Mutations in a minibinder against a Thiothrix DUF7659 family protein

The target is a DUF7659 family protein from Thiothrix, or possibly one domain of it. Its site combines several helices with short strands and loops. All structures and binding effects described here are computed, and none is measured.

Target sequence: MKSRTEYHESGITAILDKYGAFFAFSQGQYNRNAKTGVEYTSFGSGLLVPKPHAEAVAAELVENSTNAVKQDINENGITAIIKRELSNHEYGYTRDIADTLSVLEPYGVTAQQVQAIADSMDWSDY

Starting binder, 86 residues: MSALELLFSGKNAGLMAFIFAMRLAKEYGYNPDTGEMKKDVNFDFELPTPENSKSEIRREGNIIYQKYTFKDGSSKTFRFRARLEQ

This is the structural model for those sequences.
Amino acid sequence: MKSRTEYHESGITAILDKYGAFFAFSQGQYNRNAKTGVEYTSFGSGLLVPKPHAEAVAAELVENSTNAVKQDINENGITAIIKRELSNHEYGYTRDIADTLSVLEPYGVTAQQVQAIADSMDWSDY
Amino acid sequence: MSALELLFSGKNAGLMAFIFAMRLAKEYGYNPDTGEMKKDVNFDFELPTPENSKSEIRREGNIIYQKYTFKDGSSKTFRFRARLEQ
């Protein structure tokens, strides 16, 4: 079963490369990656995007995420996805669905749905 | 609603944190599916992650400010001068 990251990664890399966007956390990193004469805007988390492309990059990132979520659901089904994320976010140890709910917000799941699936699983090894 | 507004709102509100996590995976051994860091990585500062910090970004003239606030209330701000000329 593919991880949630695997549905997103190639599209994100392609979008950033297409528009010359890059991450920088220092002046040195900025200087190595930035093109002279190009104004950059920040999308947060260290991502710098050429200002003329800001709307296009944003639109493509949203579309890539939407398509990744749809592909994940189509390939796996929502029950298997919830089980995957409960395991990845240590529900067996924490008995807390908060992290699972957070990462699955784009999937439209409810707390009741996640909790019901968690209750149906065998956590006796924890 | 502009694409920028859409990117930062609603069901997409966590997307930029997730994209950042994928960068951390590539460079620093962060696992974006679990939030775990593999081996200790030496930095001269605490590396902000989606799990340990929140970010604020603003621009003033040629200076970009990227502020990360950690759970203990401490913060780290990165400052860059944009190269708009030369």
């Amino acid at each position: 079963m593919k991880s949630r990251t695997e549905y997103h990664e190639s599209g994100i890399t392609a979008i950033l490369d297409k528009y010359g966007a890059f991450f920088a956390f220092s002046q040195g990193q900025y200087n190595r990656n930035a093109k002279t004469g190009v104004e950059y805007t920040s999308f947060g988390s260290g991502l710098l995007v050429p200002k003329p492309h800001a709307e296009a990059v944003a639109a493509e990132l949203v579309e890539n995420s939407t398509n990744a979520v749809k592909q994940d659901i189509n390939e796996n089904g929502i029950t298997a996805i919830i089980k995957r994320e409960l395991s990845n976010h240590e529900y067996g140890y924490t008995r807390d669905i908060a992290d699972t709910l957070s990462v699955l917000e784009p999937y439209g799941v409810t707390a009741q749905q996640v909790q019901a699936i968690a209750d149906s699983m065998d956590w006796s090894d924890y | 609603m502009s694409a920028l507004e859409l990117l930062f709102s609603g069901k997409n509100a966590g997307l930029m944190a997730f994209i950042f996590a994928m960068r951390l995976a590539k460079e620093y051994g962060y696992n974006p599916d679990t939030g775990e860091m593999k081996k200790d990585v030496n930095f001269d500062f605490e590396l902000p992650t989606p799990e340990n910090s929140k970010s604020e970004i603003r621009r003033e003239g040629n200076i970009i400010y990227q502020k990360y606030t950690f759970k203990d209330g401490s913060s780290k701000t990165f400052r860059f001068r944009a190269r708009l000329e030369q």

Target F23 and F25 lie in a loop, F43 and L47 in strands, and I12, L61 and V62 in helices. Mutations always refer to the binder, and the starting design is the initial running best.

The first design is A3L+A17Q. In the binder's first helix, A3 packs against target E55, A58 and A59, while A17 has no steady contact. With these mutations, predicted binding goes down. No reliable pose emerges. Leucine may crowd the space that alanine fills, though A17Q could also contribute.

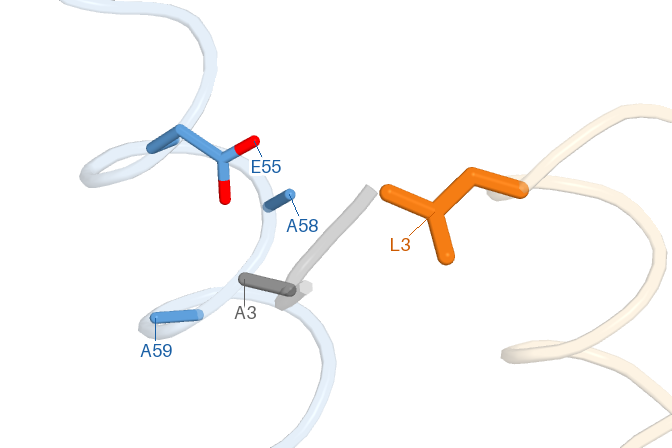
A3L, overlaid on the earlier pose near target E55, A58 and A59, with the old side chain gray, the new one orange and target residues blue. Dashes in these pictures mark polar contacts in a single prediction; the text goes by what most predictions agree on, which may be fewer bonds.

In N12L+T34H+R81Q, binder N12 starts against target V62, loop residue T34 against target N88, and the R81 backbone hydrogen-bonds to target Q27. Placed in the running best, the set shifts computed binding unfavorably. The binder's position becomes uncertain, leaving no contacts to explain the decline.

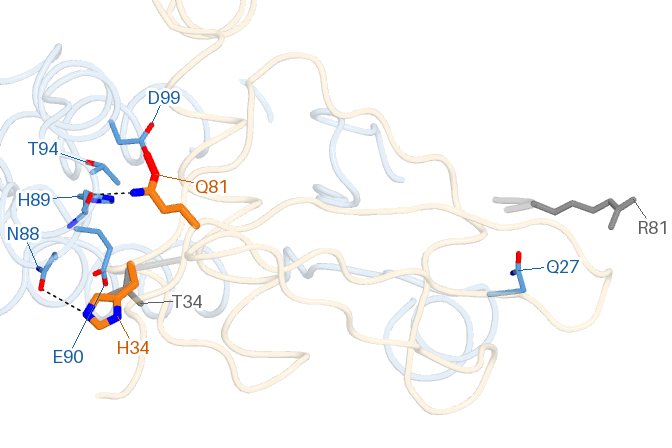
T34H and R81Q near target Q27, N88, H89 and E90.

G14P+R23E alters the second helix, where G14 lacks a steady contact and R23 rests on target F23. Once both mutations are made, the predicted interaction is strengthened, and this becomes the running best. The pose shifts, with P14 meeting target S102, V103 and P106, and E23 touching target F23 and F25. Proline may add nonpolar surface and rigidity near the start of the helix, but the two effects cannot be separated.

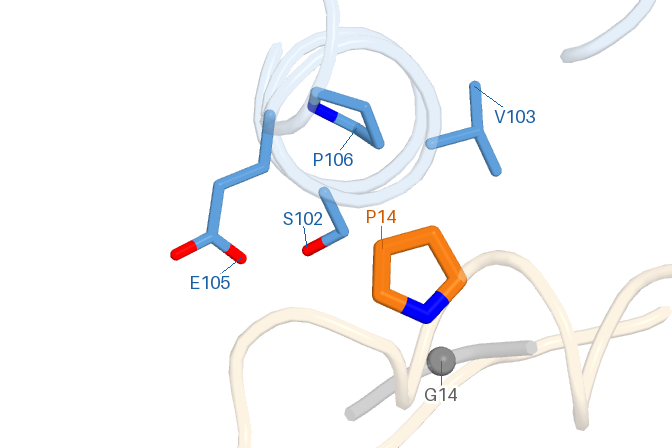
G14P near target S102, V103, E105 and P106.

F45G+F78Y changes loop residue F45, which lies on target A24, F25 and S26, and strand residue F78, which lies on target S102 and V103. All told, the variant is predicted to bind much more weakly. It has no dependable pose. Glycine plausibly removes aromatic packing and loosens the loop, while tyrosine adds a hydroxyl that may be hard to accommodate.

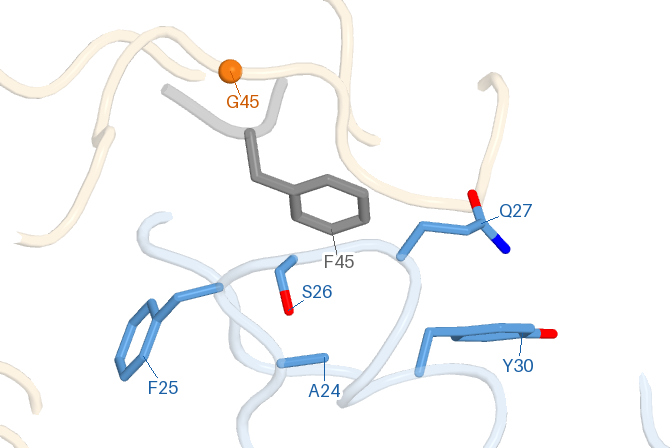
F45G near target A24, F25, S26, Q27 and Y30.

In N42F+S55M, binder N42 only grazes target F25, and S55, in a strand, hydrogen-bonds to the backbone of target S45. If these mutations are made, modelled binding drops sharply. F42 finds no steady partner, M55 packs on target F25 and S45, and the pose moves, pulling binder Y28 off target F25 and Q29. The new packing may not repay the lost hydrogen bonds.

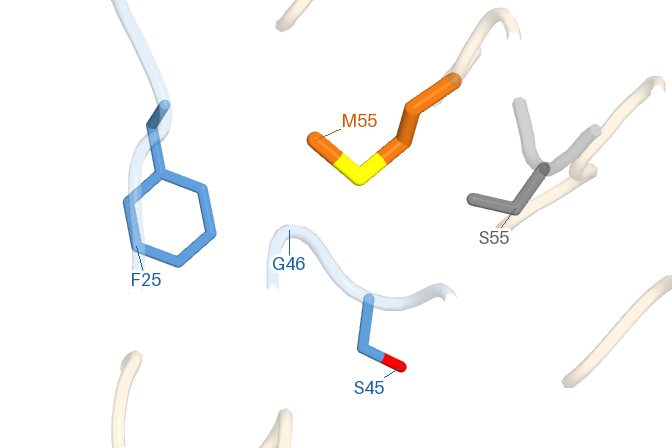
S55M near target F25, S45 and G46, with the old binder overlaid on the new pose.

L4V+Y28N+L47K replaces binder L4, which touches target F43 and A58; Y28, which touches target F25 and hydrogen-bonds to Q29; and L47, which touches target G46 and L48. In the running best, the combination shifts predicted binding very unfavorably. V4 keeps a backbone hydrogen bond to target E55 but no longer reaches F43, and neither N28 nor K47 holds a contact. Lost hydrophobic packing is the likely cost.

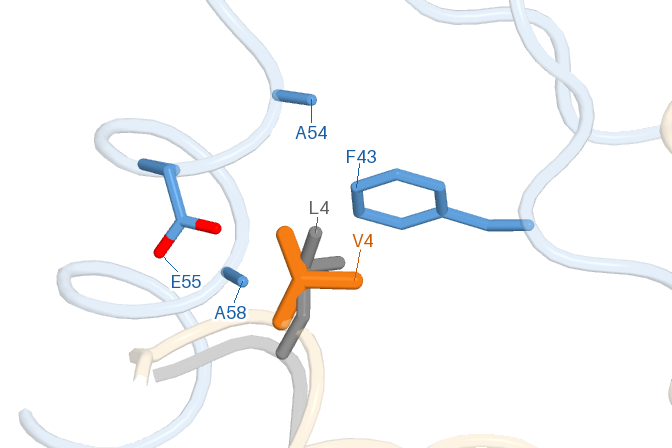
L4V near target F43, A54, E55 and A58.

F18Y+M22I+Y28N again changes Y28, along with F18, which lies on target R4, T5, H8 and I12, and M22, which lies on target E9 and I12. Once these are made, the computed interaction is severely undermined. No pose can be trusted. An added hydroxyl, a branched side chain in a helix and the loss of the Y28 ring are all possible causes.

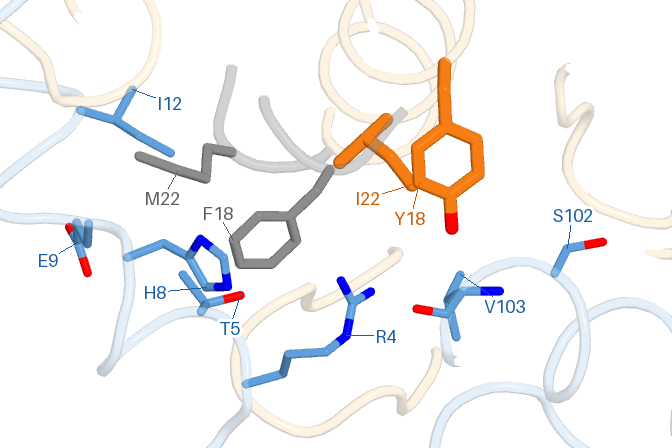
F18Y and M22I, overlaid on the earlier pose near target R4, T5, H8, E9 and I12.

F18M+F45D+L47K revisits binder F18 on the target's first helix, F45 beside target F25, and L47 beside target L48. Overall, the variant is expected to bind far more weakly. The pose shifts, and M18 retains target T5 and H8, but D45 and K47 make no steady contact. Charging two hydrophobic loop positions probably matters most, although no mutation is isolated.

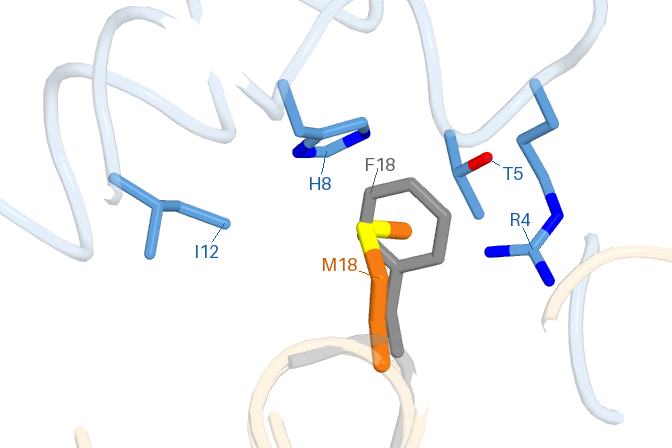
F18M near target R4, T5, H8 and I12.

In L4A+F18Y+E23M, the original binder residues cover target F43 and A58, the target's first helix, and target F23 and F25, respectively. With these mutations, predicted binding falls steeply. The complex has no convincing arrangement. Alanine is probably too short to reach target F43, echoing valine, though the other mutations may share responsibility.

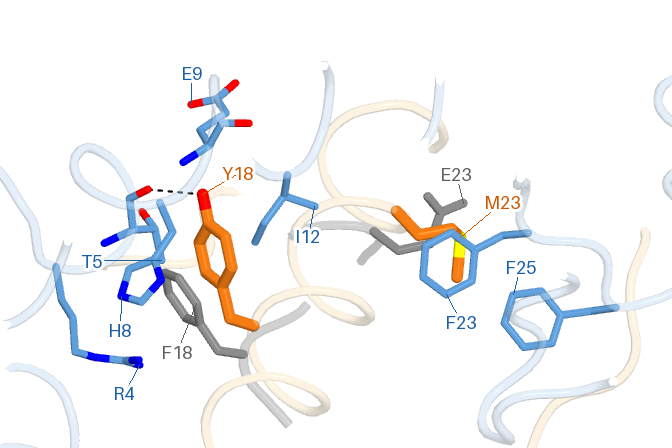
F18Y and E23M near target R4, T5, H8, I12, F23 and F25.

M16D+E23A changes binder M16, which packs on target F43, and E23, which packs on target F23 and F25. Placed in the running best, the pair shifts modelled binding strongly for the worse. A23 still touches both rings, whereas D16 trades target F43 for a hydrogen bond to S45. Putting a charge beside an aromatic patch is a plausible penalty.

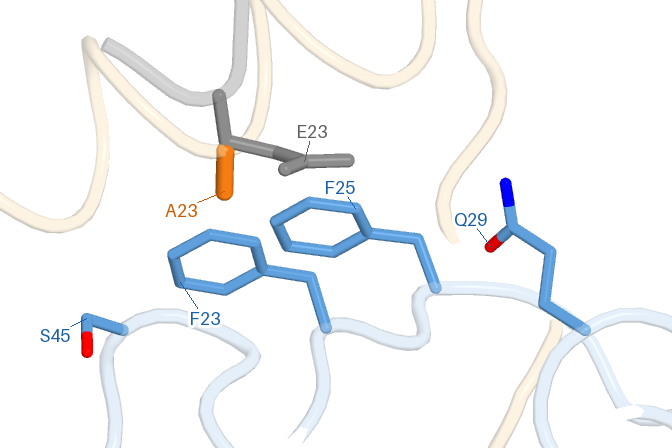
E23A near target F23, F25, Q29 and S45.

In G10E+F18L+A82V, binder G10 barely reaches target E105, F18 covers target R4, T5, H8 and I12, and A82 has no steady partner. Once these are made, the predicted interaction is greatly strengthened, giving a new running best. L18 touches only target T5 and H8, E10 and V82 add no firm contact, and binder L7 gains target L61. These contacts do not readily explain the gain. Glutamate and valine may stabilize their helix and strand. Methionine at 18 made the same contacts as leucine, which points to the loop mutations as that earlier design's problem.

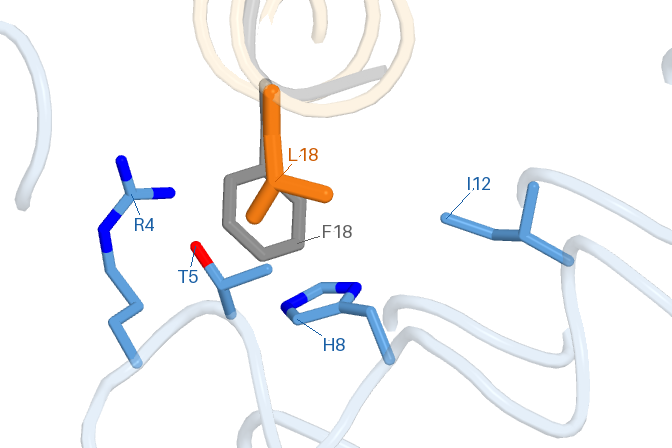
F18L near target R4, T5, H8 and I12.

P14K+F45N replaces P14, next to target V103, and F45, which now spans target A24 through Q27 and Y30 and shares a backbone hydrogen bond with target F25. All told, the variant binds much more weakly in the prediction. Its placement is unresolved. As with glycine and aspartate, losing the ring at 45 seems costly, but P14K may contribute.

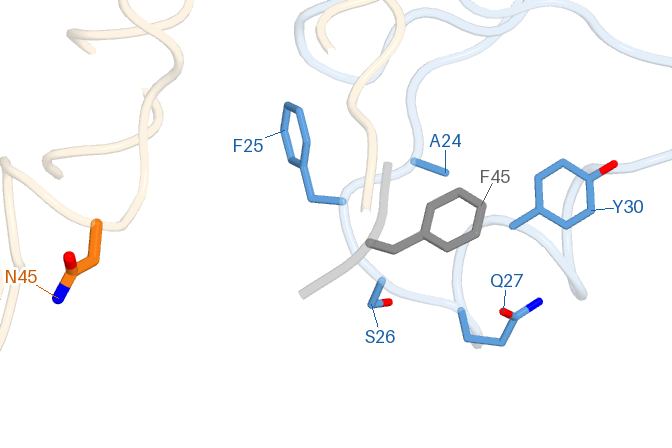
F45N, overlaid on the earlier pose near target A24, F25, S26, Q27 and Y30.

In L6F+F20R, binder L6 sits against target V62 and F20 against target F25 and S45. If both mutations are made, computed binding goes down steeply. No credible pose is found. Arginine may bury a charge where two rings met, and phenylalanine at 6 may be too bulky.

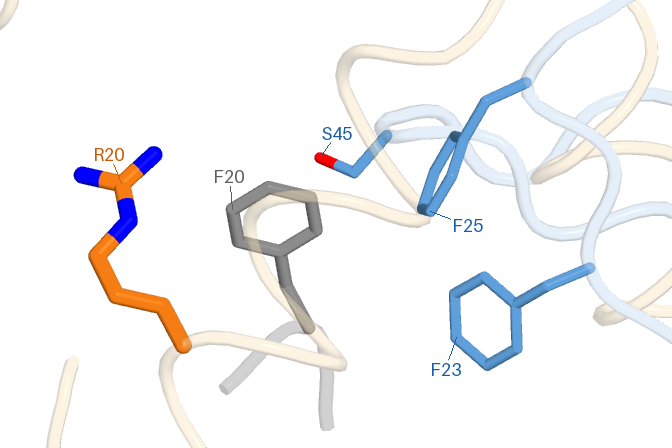
F20R, overlaid on the earlier pose near target F23, F25 and S45.

I19W+T49F changes helical I19, which nestles among target I12, F23 and L61, and loop residue T49, which touches target S42. Added to the running best, the pair shifts predicted binding very unfavorably. W19 contacts target F23, F43, L47 and L61 but not I12, F49 moves to target Y40, and binder L7 loses target L61. Tryptophan may overfill this pocket despite its wider reach.

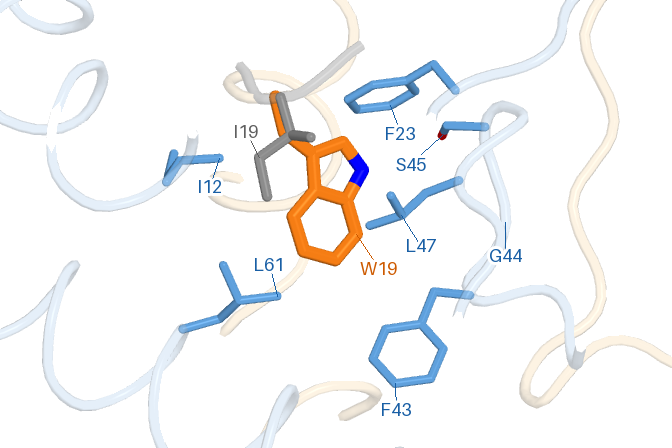
I19W near target I12, F23, F43, L47 and L61.

In F8Y+F20D+K76Q, binder F8 packs on target F43, F20 on target F25 and S45, and K76 hydrogen-bonds to target S102. Once these are made, the modelled interaction is badly undermined. The pose is again uncertain. Designs with either charge at 20 fare poorly, suggesting a need for a nonpolar residue, though neither changes that position alone.

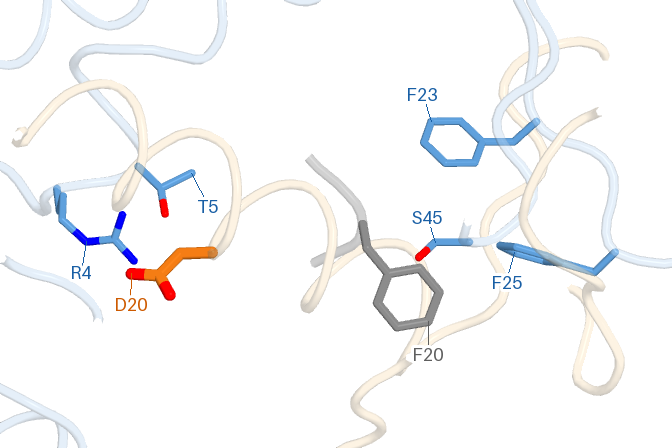
F20D, overlaid on the earlier pose near target F23, F25 and S45.

S2K+L15D+L47S replaces S2, which brushes target E55; L15, which lies on target L61 and S65; and L47, which packs on target L48 and hydrogen-bonds to S42 through its backbone. Altogether, the variant is predicted to bind more weakly. D15 gains a salt bridge to target R4 and a hydrogen bond to S65 but leaves L61. The K2 backbone bonds to target E55, while S47 hardly touches the target. The polar gains apparently fail to offset the lost leucine packing.

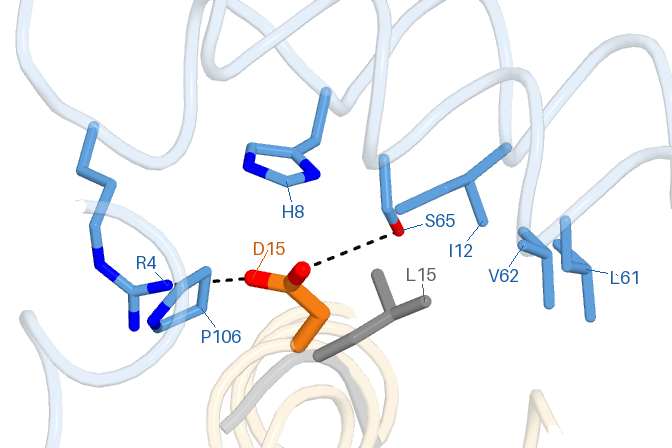
L15D near target R4, H8, L61 and S65.

F8W+P48L changes F8, which rests on target F43, and P48, which skims target S42. With this pair, expected binding goes down. W8 stays on target F43, L48 makes no steady contact, and binder L7 loses target L61. The larger ring may nudge the first helix, or the loop may miss proline's rigidity.

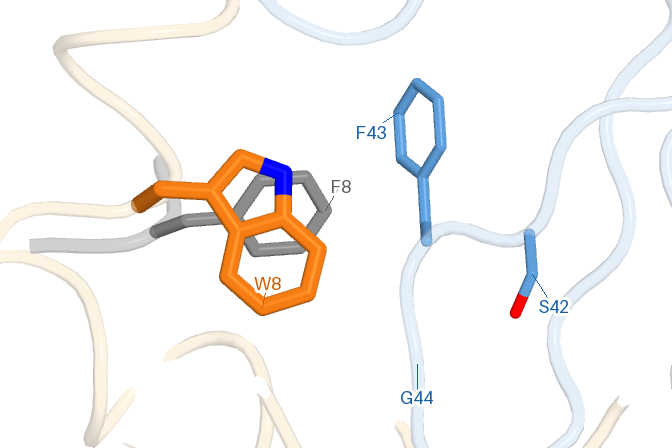
F8W near target S42, F43 and G44.

The best design overall carries G10E+G14P+F18L+R23E+A82V. It has a confidently modelled interface and is predicted to bind far better than the start.

Final binder: MSALELLFSEKNAPLMALIFAMELAKEYGYNPDTGEMKKDVNFDFELPTPENSKSEIRREGNIIYQKYTFKDGSSKTFRFRVRLEQ

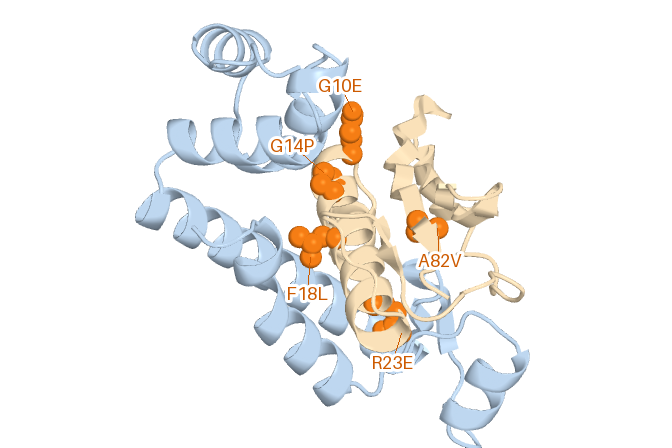
The final complex, with the target pale blue, the binder pale orange and side chains that differ from the start as orange spheres.

The predictions favor a closely fitted, mostly hydrophobic interface, although every design combines mutations and single-position preferences remain inferences. Binder L4, L7, F8 and M16 cover target F43, while L6, L7, L15 and I19 supply aliphatic packing around target L61 and V62. Target F25 favors aromatic partners at binder 20, 28 and 45, with E23 alongside and backbone hydrogen bonds from binder D44 and F45. Binder L47 provides nonpolar contact with target L48.

Elsewhere, the favored residues are alanine at binder 3, proline at 14, leucine at 18 and methionine at 22, with polar S55, Q66 and K76 hydrogen-bonding to target S45 and S102. The predictions argue against shortening L4, placing charges at 15, 16, 20, 45 or 47, and enlarging 3, 6, 8 or 19, even when a substitution creates new contacts.